Designing a minibinder against a cyanobacterial DUF433 protein

The target is a DUF433 domain-containing protein from Cyanophyceae, or possibly one domain of it.

Target sequence: MQLEDYFNFLAPNDIRLKGTRVGIETILYDFIHRARTPEEIAQTYPSLTLEQVYATILYYLHNKEAFSKYLADWLEWNHQQVKAQQLNPSPTAIRMRKLRAEQRKKINHAQVSSR

The starting binder has 94 residues and four helices: MSELKKELKAKYGLFNNLLFRVRRRAEETGKEISEEDEEEIEEGMEEFEKAAAKVLKEESEEEAEVFEEFLQNLSDEEKAEALLELVKMYFFDQ

Backbone model:
Amino acid sequence: MQLEDYFNFLAPNDIRLKGTRVGIETILYDFIHRARTPEEIAQTYPSLTLEQVYATILYYLHNKEAFSKYLADWLEWNHQQVKAQQLNPSPTAIRMRKLRAEQRKKINHAQVSSR
Amino acid sequence: MSELKKELKAKYGLFNNLLFRVRRRAEETGKEISEEDEEEIEEGMEEFEKAAAKVLKEESEEEAEVFEEFLQNLSDEEKAEALLELVKMYFFDQ
């Protein structure tokens, strides 16, 4: 069994664990940047086996330079998503905020009234 | 954090990462998102939505019903925006 047999290589920037929708960046971010153990990662994503988590980490360690770009591009994309949402929330996001605030007011008022 | 909120955070992460990979691939190739990718996004969004509904229902049945009605007439893109905003309210806005 080759280490690559754990993965579906859909594109250079789209590598997933076989039998799952989980991309390797999900595991690698938790391992590298959040300092999570393989066991903690497997607990976070119940569809993954511990073997799959270790295989992903091992594959990364064998291919560090190739995956540094993969991870950097992923991190930049997330940073831009967060920044865009903070600066320019969509009309739907604004409506969702208002709806949630209105529902929380109704719940709080009903709880006080029923006491 | 409840087990349902832990599940919601995991489903959010998986959906967000799937969108990243699919959109990036489409940009690099200059091609439209494939039918297979659209199906995976829809399935991932459905799982994300179900996890959000469980969290809302645990807190308030009425709130869960209102949220589901809000989603019914949204496009897939608008639905994703609403779900992502909900996650921000739970996990990033203190």

The target's site runs from strands and loops around Asp14, Arg16 and Arg21, past helical Trp74 and Trp77, to a helix bearing Met96 and Arg100. All structures and binding effects here come from computation, not from experiment. Each variant is compared with the reference, the best design so far, and its mutations carry forward only if it becomes the new reference.

1. Q: What does R25W do in binder helix 1? A: The variant ranks lower. Arg25 forms a salt bridge with target Asp14, despite lying near the like-charged Arg16. Tryptophan yields no reliable model of the complex, so the missing charge and added bulk are only likely causes.

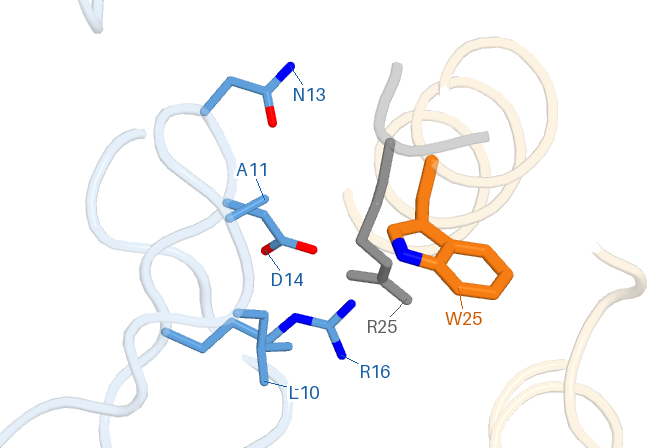
R25W near target Asp14 and Arg16, with the old side chain gray, the new one orange and target residues blue. The close-ups each come from a single predicted structure, whose polar contacts are dashed; some don't hold up in repeat predictions, and the text doesn't count them.

2. Q: How does L14R, in the same helix, fare? A: Computed binding goes down. Leu14 rests against target Val22 and Tyr45, and with arginine the binder's placement becomes uncertain. This hydrophobic patch probably accommodates a charge poorly.

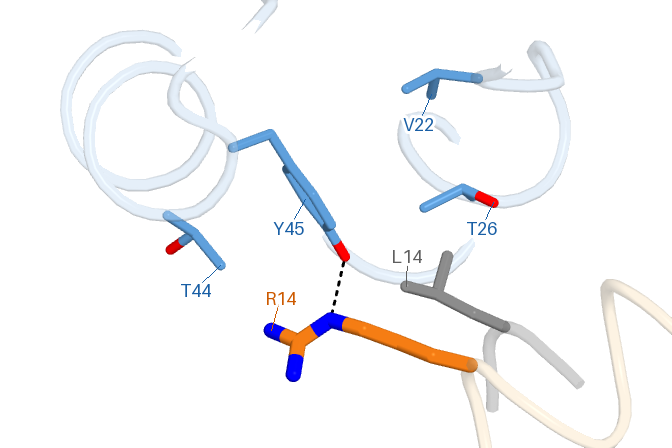
L14R beside target Val22 and Tyr45.

3. Q: What about N17K/V66L/A82N, spread over helices 1, 3 and 4? A: It underperforms badly in silico. In the reference, Asn17 hydrogen-bonds to target Thr26 and Trp74, Val66 lies against Leu99 and Gln103, and Ala82 grazes Thr92 and Met96. The variant has no dependable bound structure, and no single mutation can be blamed.

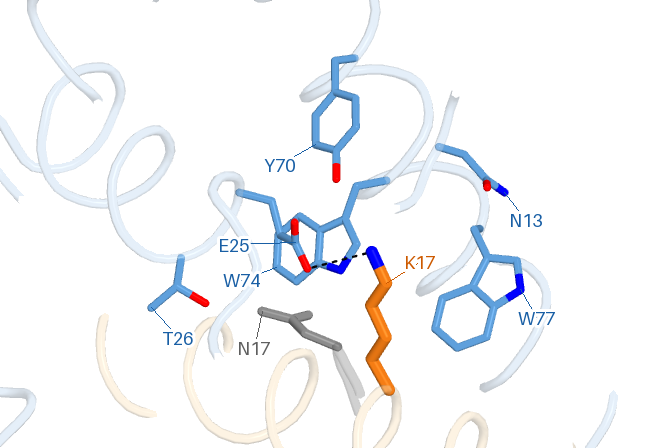
N17K among target Glu25, Thr26, Trp74 and Trp77.

4. Q: What follows from E3P/F67Y, in helices 1 and 3? A: The predicted effect is strongly positive, making this the new reference. Phe67 packs only on target Met96, whereas Tyr67 also reaches Leu99, Arg100 and Gln103. A ring with a polar tip plausibly suits that mixed surface. Elsewhere, binder Arg23 gains contacts with target Trp77 and Gln81. Position 3 makes no lasting contact either way, but an indirect contribution from proline remains possible.

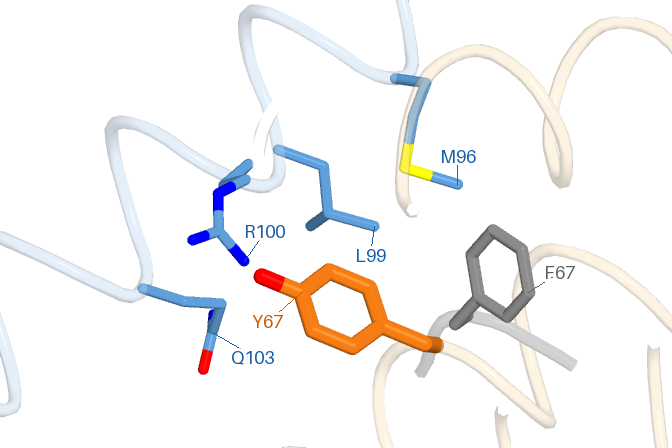
F67Y with target Met96, Leu99, Arg100 and Gln103.

5. Q: And F20Y/E63L, also in helices 1 and 3? A: This variant ranks below the reference. Phe20 fits among target Trp74, Asn78, Gln81, Val82 and Gln85, while Tyr20 packs only on Trp74 and Trp77, and binder Arg23 loses its partners. Leu63 touches target Gln103 as Glu63 does. The added hydroxyl may disturb the ring's seating, although removing an acid from an arginine-rich region could also matter.

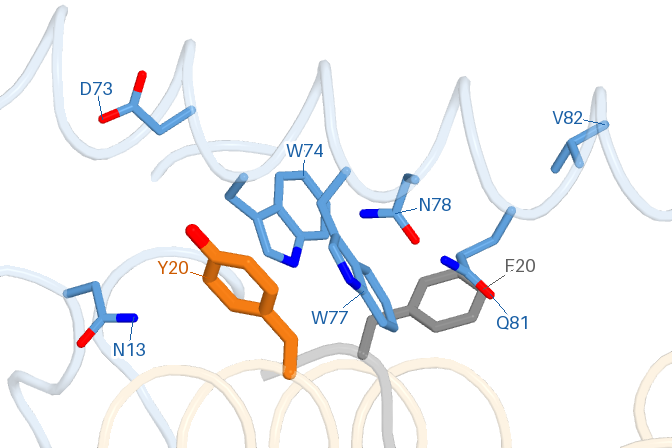
F20Y with target Trp74, Trp77, Asn78, Gln81 and Val82.

6. Q: What happens with E40D in helix 2? A: Computed binding goes up, and the reference now includes Asp40. Glu40 has a salt bridge and a backbone hydrogen bond with target Arg21. Aspartate still packs there but pairs its charge with Arg16, so the shorter acid may sit better between these arginines.

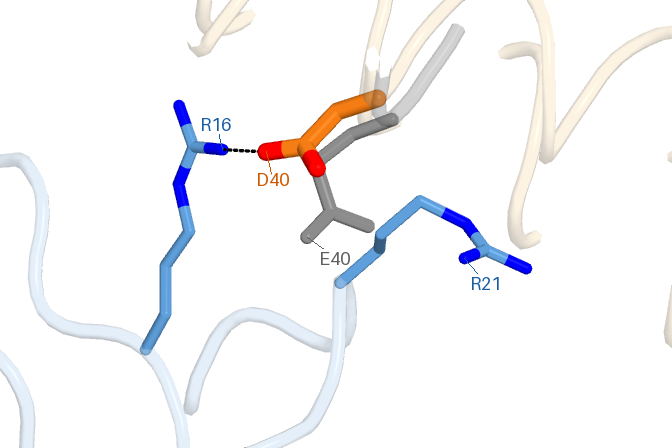
E40D near target Arg16 and Arg21.

7. Q: What does the same substitution, E81D, do in helix 4? A: The ranking is essentially unchanged. Either acid hydrogen-bonds to target Ser90, suggesting that length matters little here. Contacts shift elsewhere, including loss of the bridge from binder Asp40 to target Arg16, with no net effect.

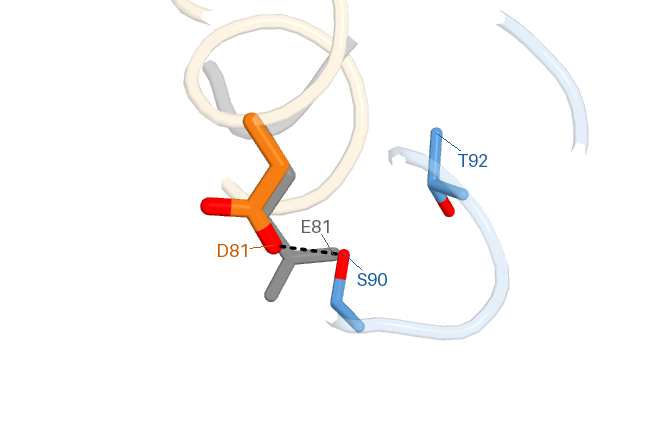
E81D beside target Ser90 and Thr92.

8. Q: What if a helix 1 mutation joins it, giving A10R/E81D? A: The predicted effect is again neutral. Like alanine, Arg10 packs on target Tyr45, and it adds packing and a hydrogen bond to the backbone of Thr44. Asp81 keeps its bond to Ser90. Binder Phe20 and Arg23 lose contacts, perhaps offsetting the additions.

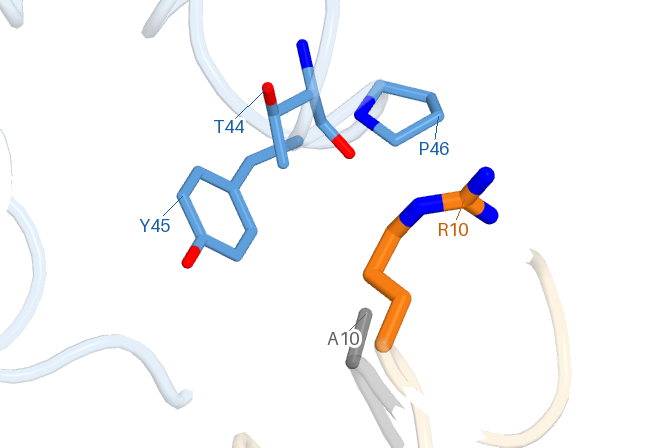
A10R with target Thr44, Tyr45 and Pro46.

9. Q: How does R24Y in helix 1 compare? A: It ranks far lower. Arg24 packs on target Asn13 and Trp77 and donates a hydrogen bond to the Asn13 backbone. Tyr24 holds no stable contact, and binder Glu28 also loses its bond to Asn13. A rigid ring apparently cannot replace arginine's flexible reach.

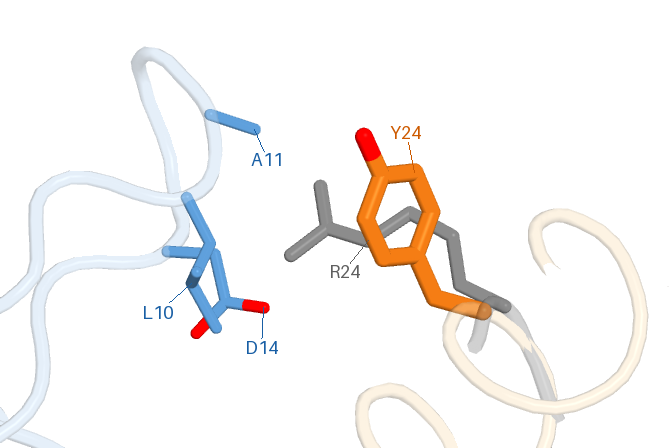
R24Y near target Leu10, Ala11 and Asp14, with the old binder laid onto the new pose.

10. Q: What comes of F20Y/R21Y/F70Q, in helices 1 and 3? A: Computed binding drops sharply. The mutations alter the well-packed Phe20, remove the charge pairing binder Arg21 with target Asp14 and Glu25, and take away the Phe70 ring from Arg95, Met96 and Leu99. No trustworthy complex emerges, and any of these changes could be responsible.

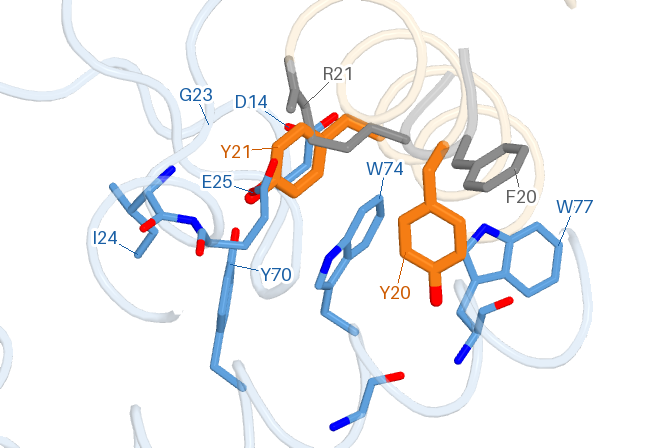
R21Y and F20Y near target Asp14, Glu25, Trp74 and Trp77, with the variant laid onto the earlier design's pose.

11. Q: What about R21K alone? A: It ties with the reference in silico. Lysine keeps the salt bridges to target Asp14 and Glu25 and the packing on Trp74, while giving up a hydrogen bond to the backbone of target Arg21. Positive charge seems to count for more than the exact group carrying it.

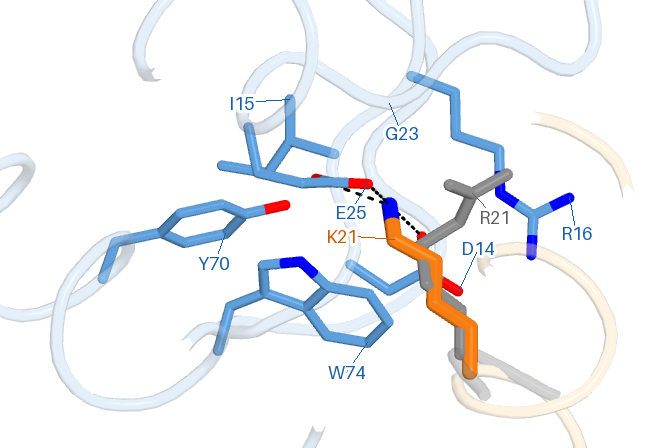
R21K with target Asp14, Arg16, Glu25 and Trp74.

12. Q: Where does R24A/E43S/L86F, in helices 1, 2 and 4, land? A: The predicted effect is strongly negative. Ala24 still touches target Asn13 but loses the hydrogen bond and the Trp77 contact. Ser43 replaces a salt bridge to target Arg21 with a hydrogen bond, and Phe86 meets Met96 as leucine does. Binder Phe20 also sheds contacts. Losing Arg24 is a plausible cause, given R24Y, but is not isolated here.

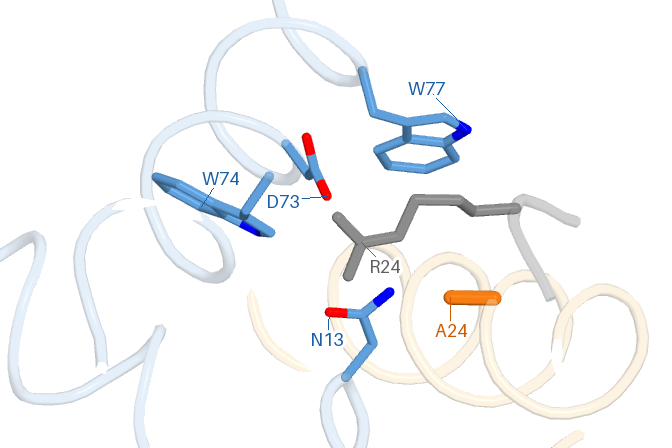
R24A with target Asn13, Asp73, Trp74 and Trp77.

13. Q: What does N17D/R21K/Y90I do in helices 1 and 4? A: It outperforms the reference in silico and replaces it. Asp17 stays against target Trp74 but moves its hydrogen bond from Thr26 to Asn78. Lys21 retains the salt bridges, and Ile90, like tyrosine, only brushes Arg100. Binder Glu59 and Glu63 gain bridges to target Arg100. Since R21K alone is neutral, the gain presumably involves the other mutations or their combination.

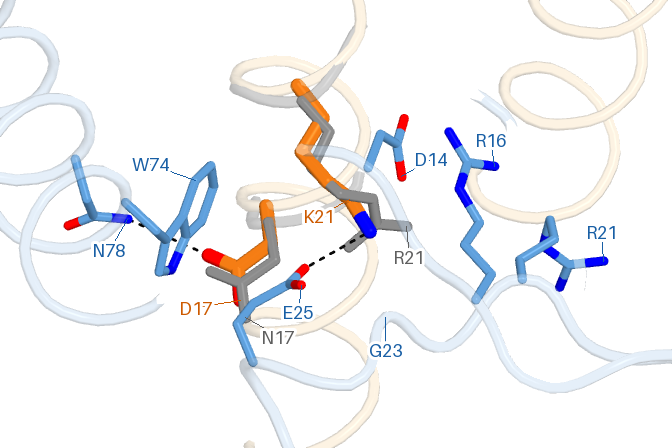
R21K and N17D with target Asp14, Glu25, Trp74 and Asn78.

14. Q: What is the effect of E59G in helix 2? A: Computed binding goes down steeply. Glycine cannot make the Glu59 salt bridge to target Arg100, and it may also loosen the helix. Binder Lys21 loses its bridge to target Asp14, while Ala82 and Leu86 leave Met96, suggesting a disturbance well beyond one ion pair.

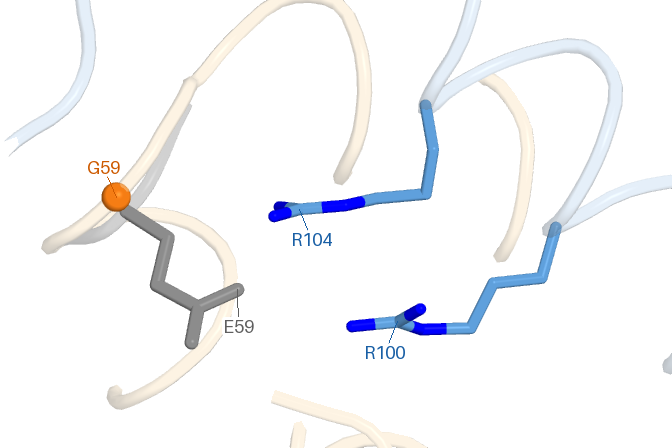
E59G near target Arg100 and Arg104.

15. Q: And M89L/D93E, in helix 4 and the tail after it? A: The variant ranks about level with the reference. Leucine, like methionine, packs on target Arg97 and Arg100, probably along their nonpolar stems. Neither acid at position 93 engages the target consistently.

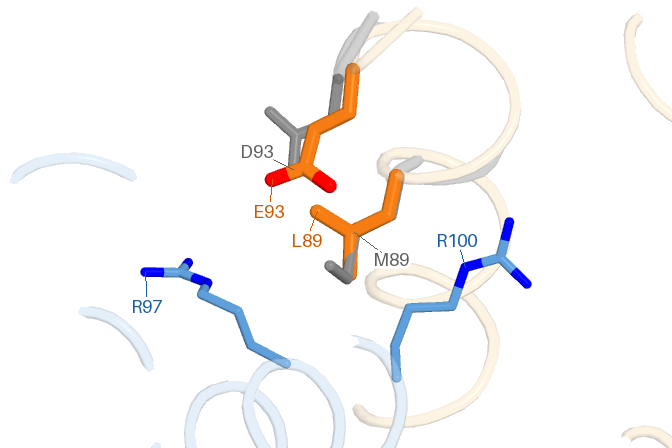
M89L and D93E with target Arg97 and Arg100.

16. Q: How does R25K/V66T, in helices 1 and 3, perform? A: It underperforms in silico. Lys25 keeps the charge but loses the salt bridge to target Asp14, so arginine's reach may matter here. Thr66 preserves valine's contacts with Leu99 and Gln103, although its greater polarity could also cost something.

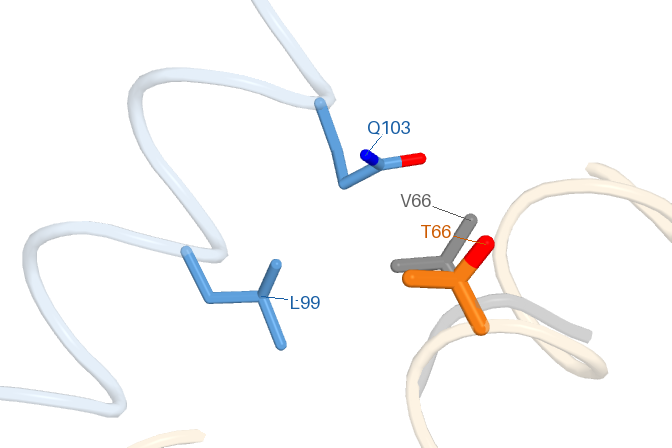
V66T beside target Leu99 and Gln103.

17. Q: What results from E43P/F70R/E78F, in helices 2, 3 and 4? A: The variant ranks much lower, with no credible bound arrangement. Proline removes the Glu43 bridge to target Arg21 and may kink the helix. Arg70 replaces a ring packed on Met96 and Leu99 with a positive charge near Arg95. Glu78 has only a marginal contact with Thr92 to lose. Their separate effects are unknown.

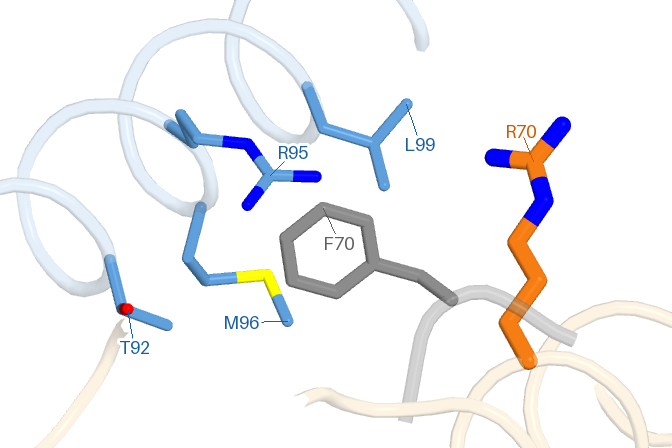
F70R near target Arg95, Met96 and Leu99, with the variant laid onto the earlier design's pose.

The best design carries E3P/N17D/R21K/E40D/F67Y/Y90I, ranks far above the start and has a confidently predicted interface.

Final sequence: MSPLKKELKAKYGLFNDLLFKVRRRAEETGKEISEEDEEDIEEGMEEFEKAAAKVLKEESEEEAEVYEEFLQNLSDEEKAEALLELVKMIFFDQ

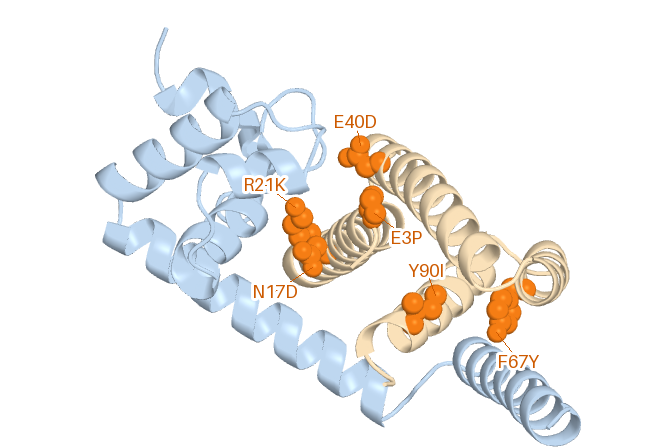
The whole final complex, with the target pale blue, the binder pale orange and side chains that differ from the start as orange spheres.

What does this target want from a binder? Along helix 1, the predictions favor hydrophobic Leu14 against target Val22 and Tyr45, Phe20 beside Trp74, and Arg24 spanning Asn13 and Trp77. The target's Asp14 and Glu25 call for positive partners: lysine or arginine at binder position 21, and preferably arginine at 25.

The target's arginines are best met with binder acids: Asp40 and Glu43 around Arg16 and Arg21, and Glu59 and Glu63 near Arg100. The surface around target Met96 and Leu99 suits the binder rings Tyr67 and Phe70. Support for Glu43, Glu63, Tyr67, Phe70 and the retained Asp17 comes from contacts and combined mutations, so it is less certain.

Binder positions 10, 81, 89 and 93 appear to tolerate the substitutions tried. The predictions argue against arginine at 14, tyrosine at 24, tryptophan at 25 and glycine at 59, and more tentatively against tyrosine at 20 or a polar side chain at 70.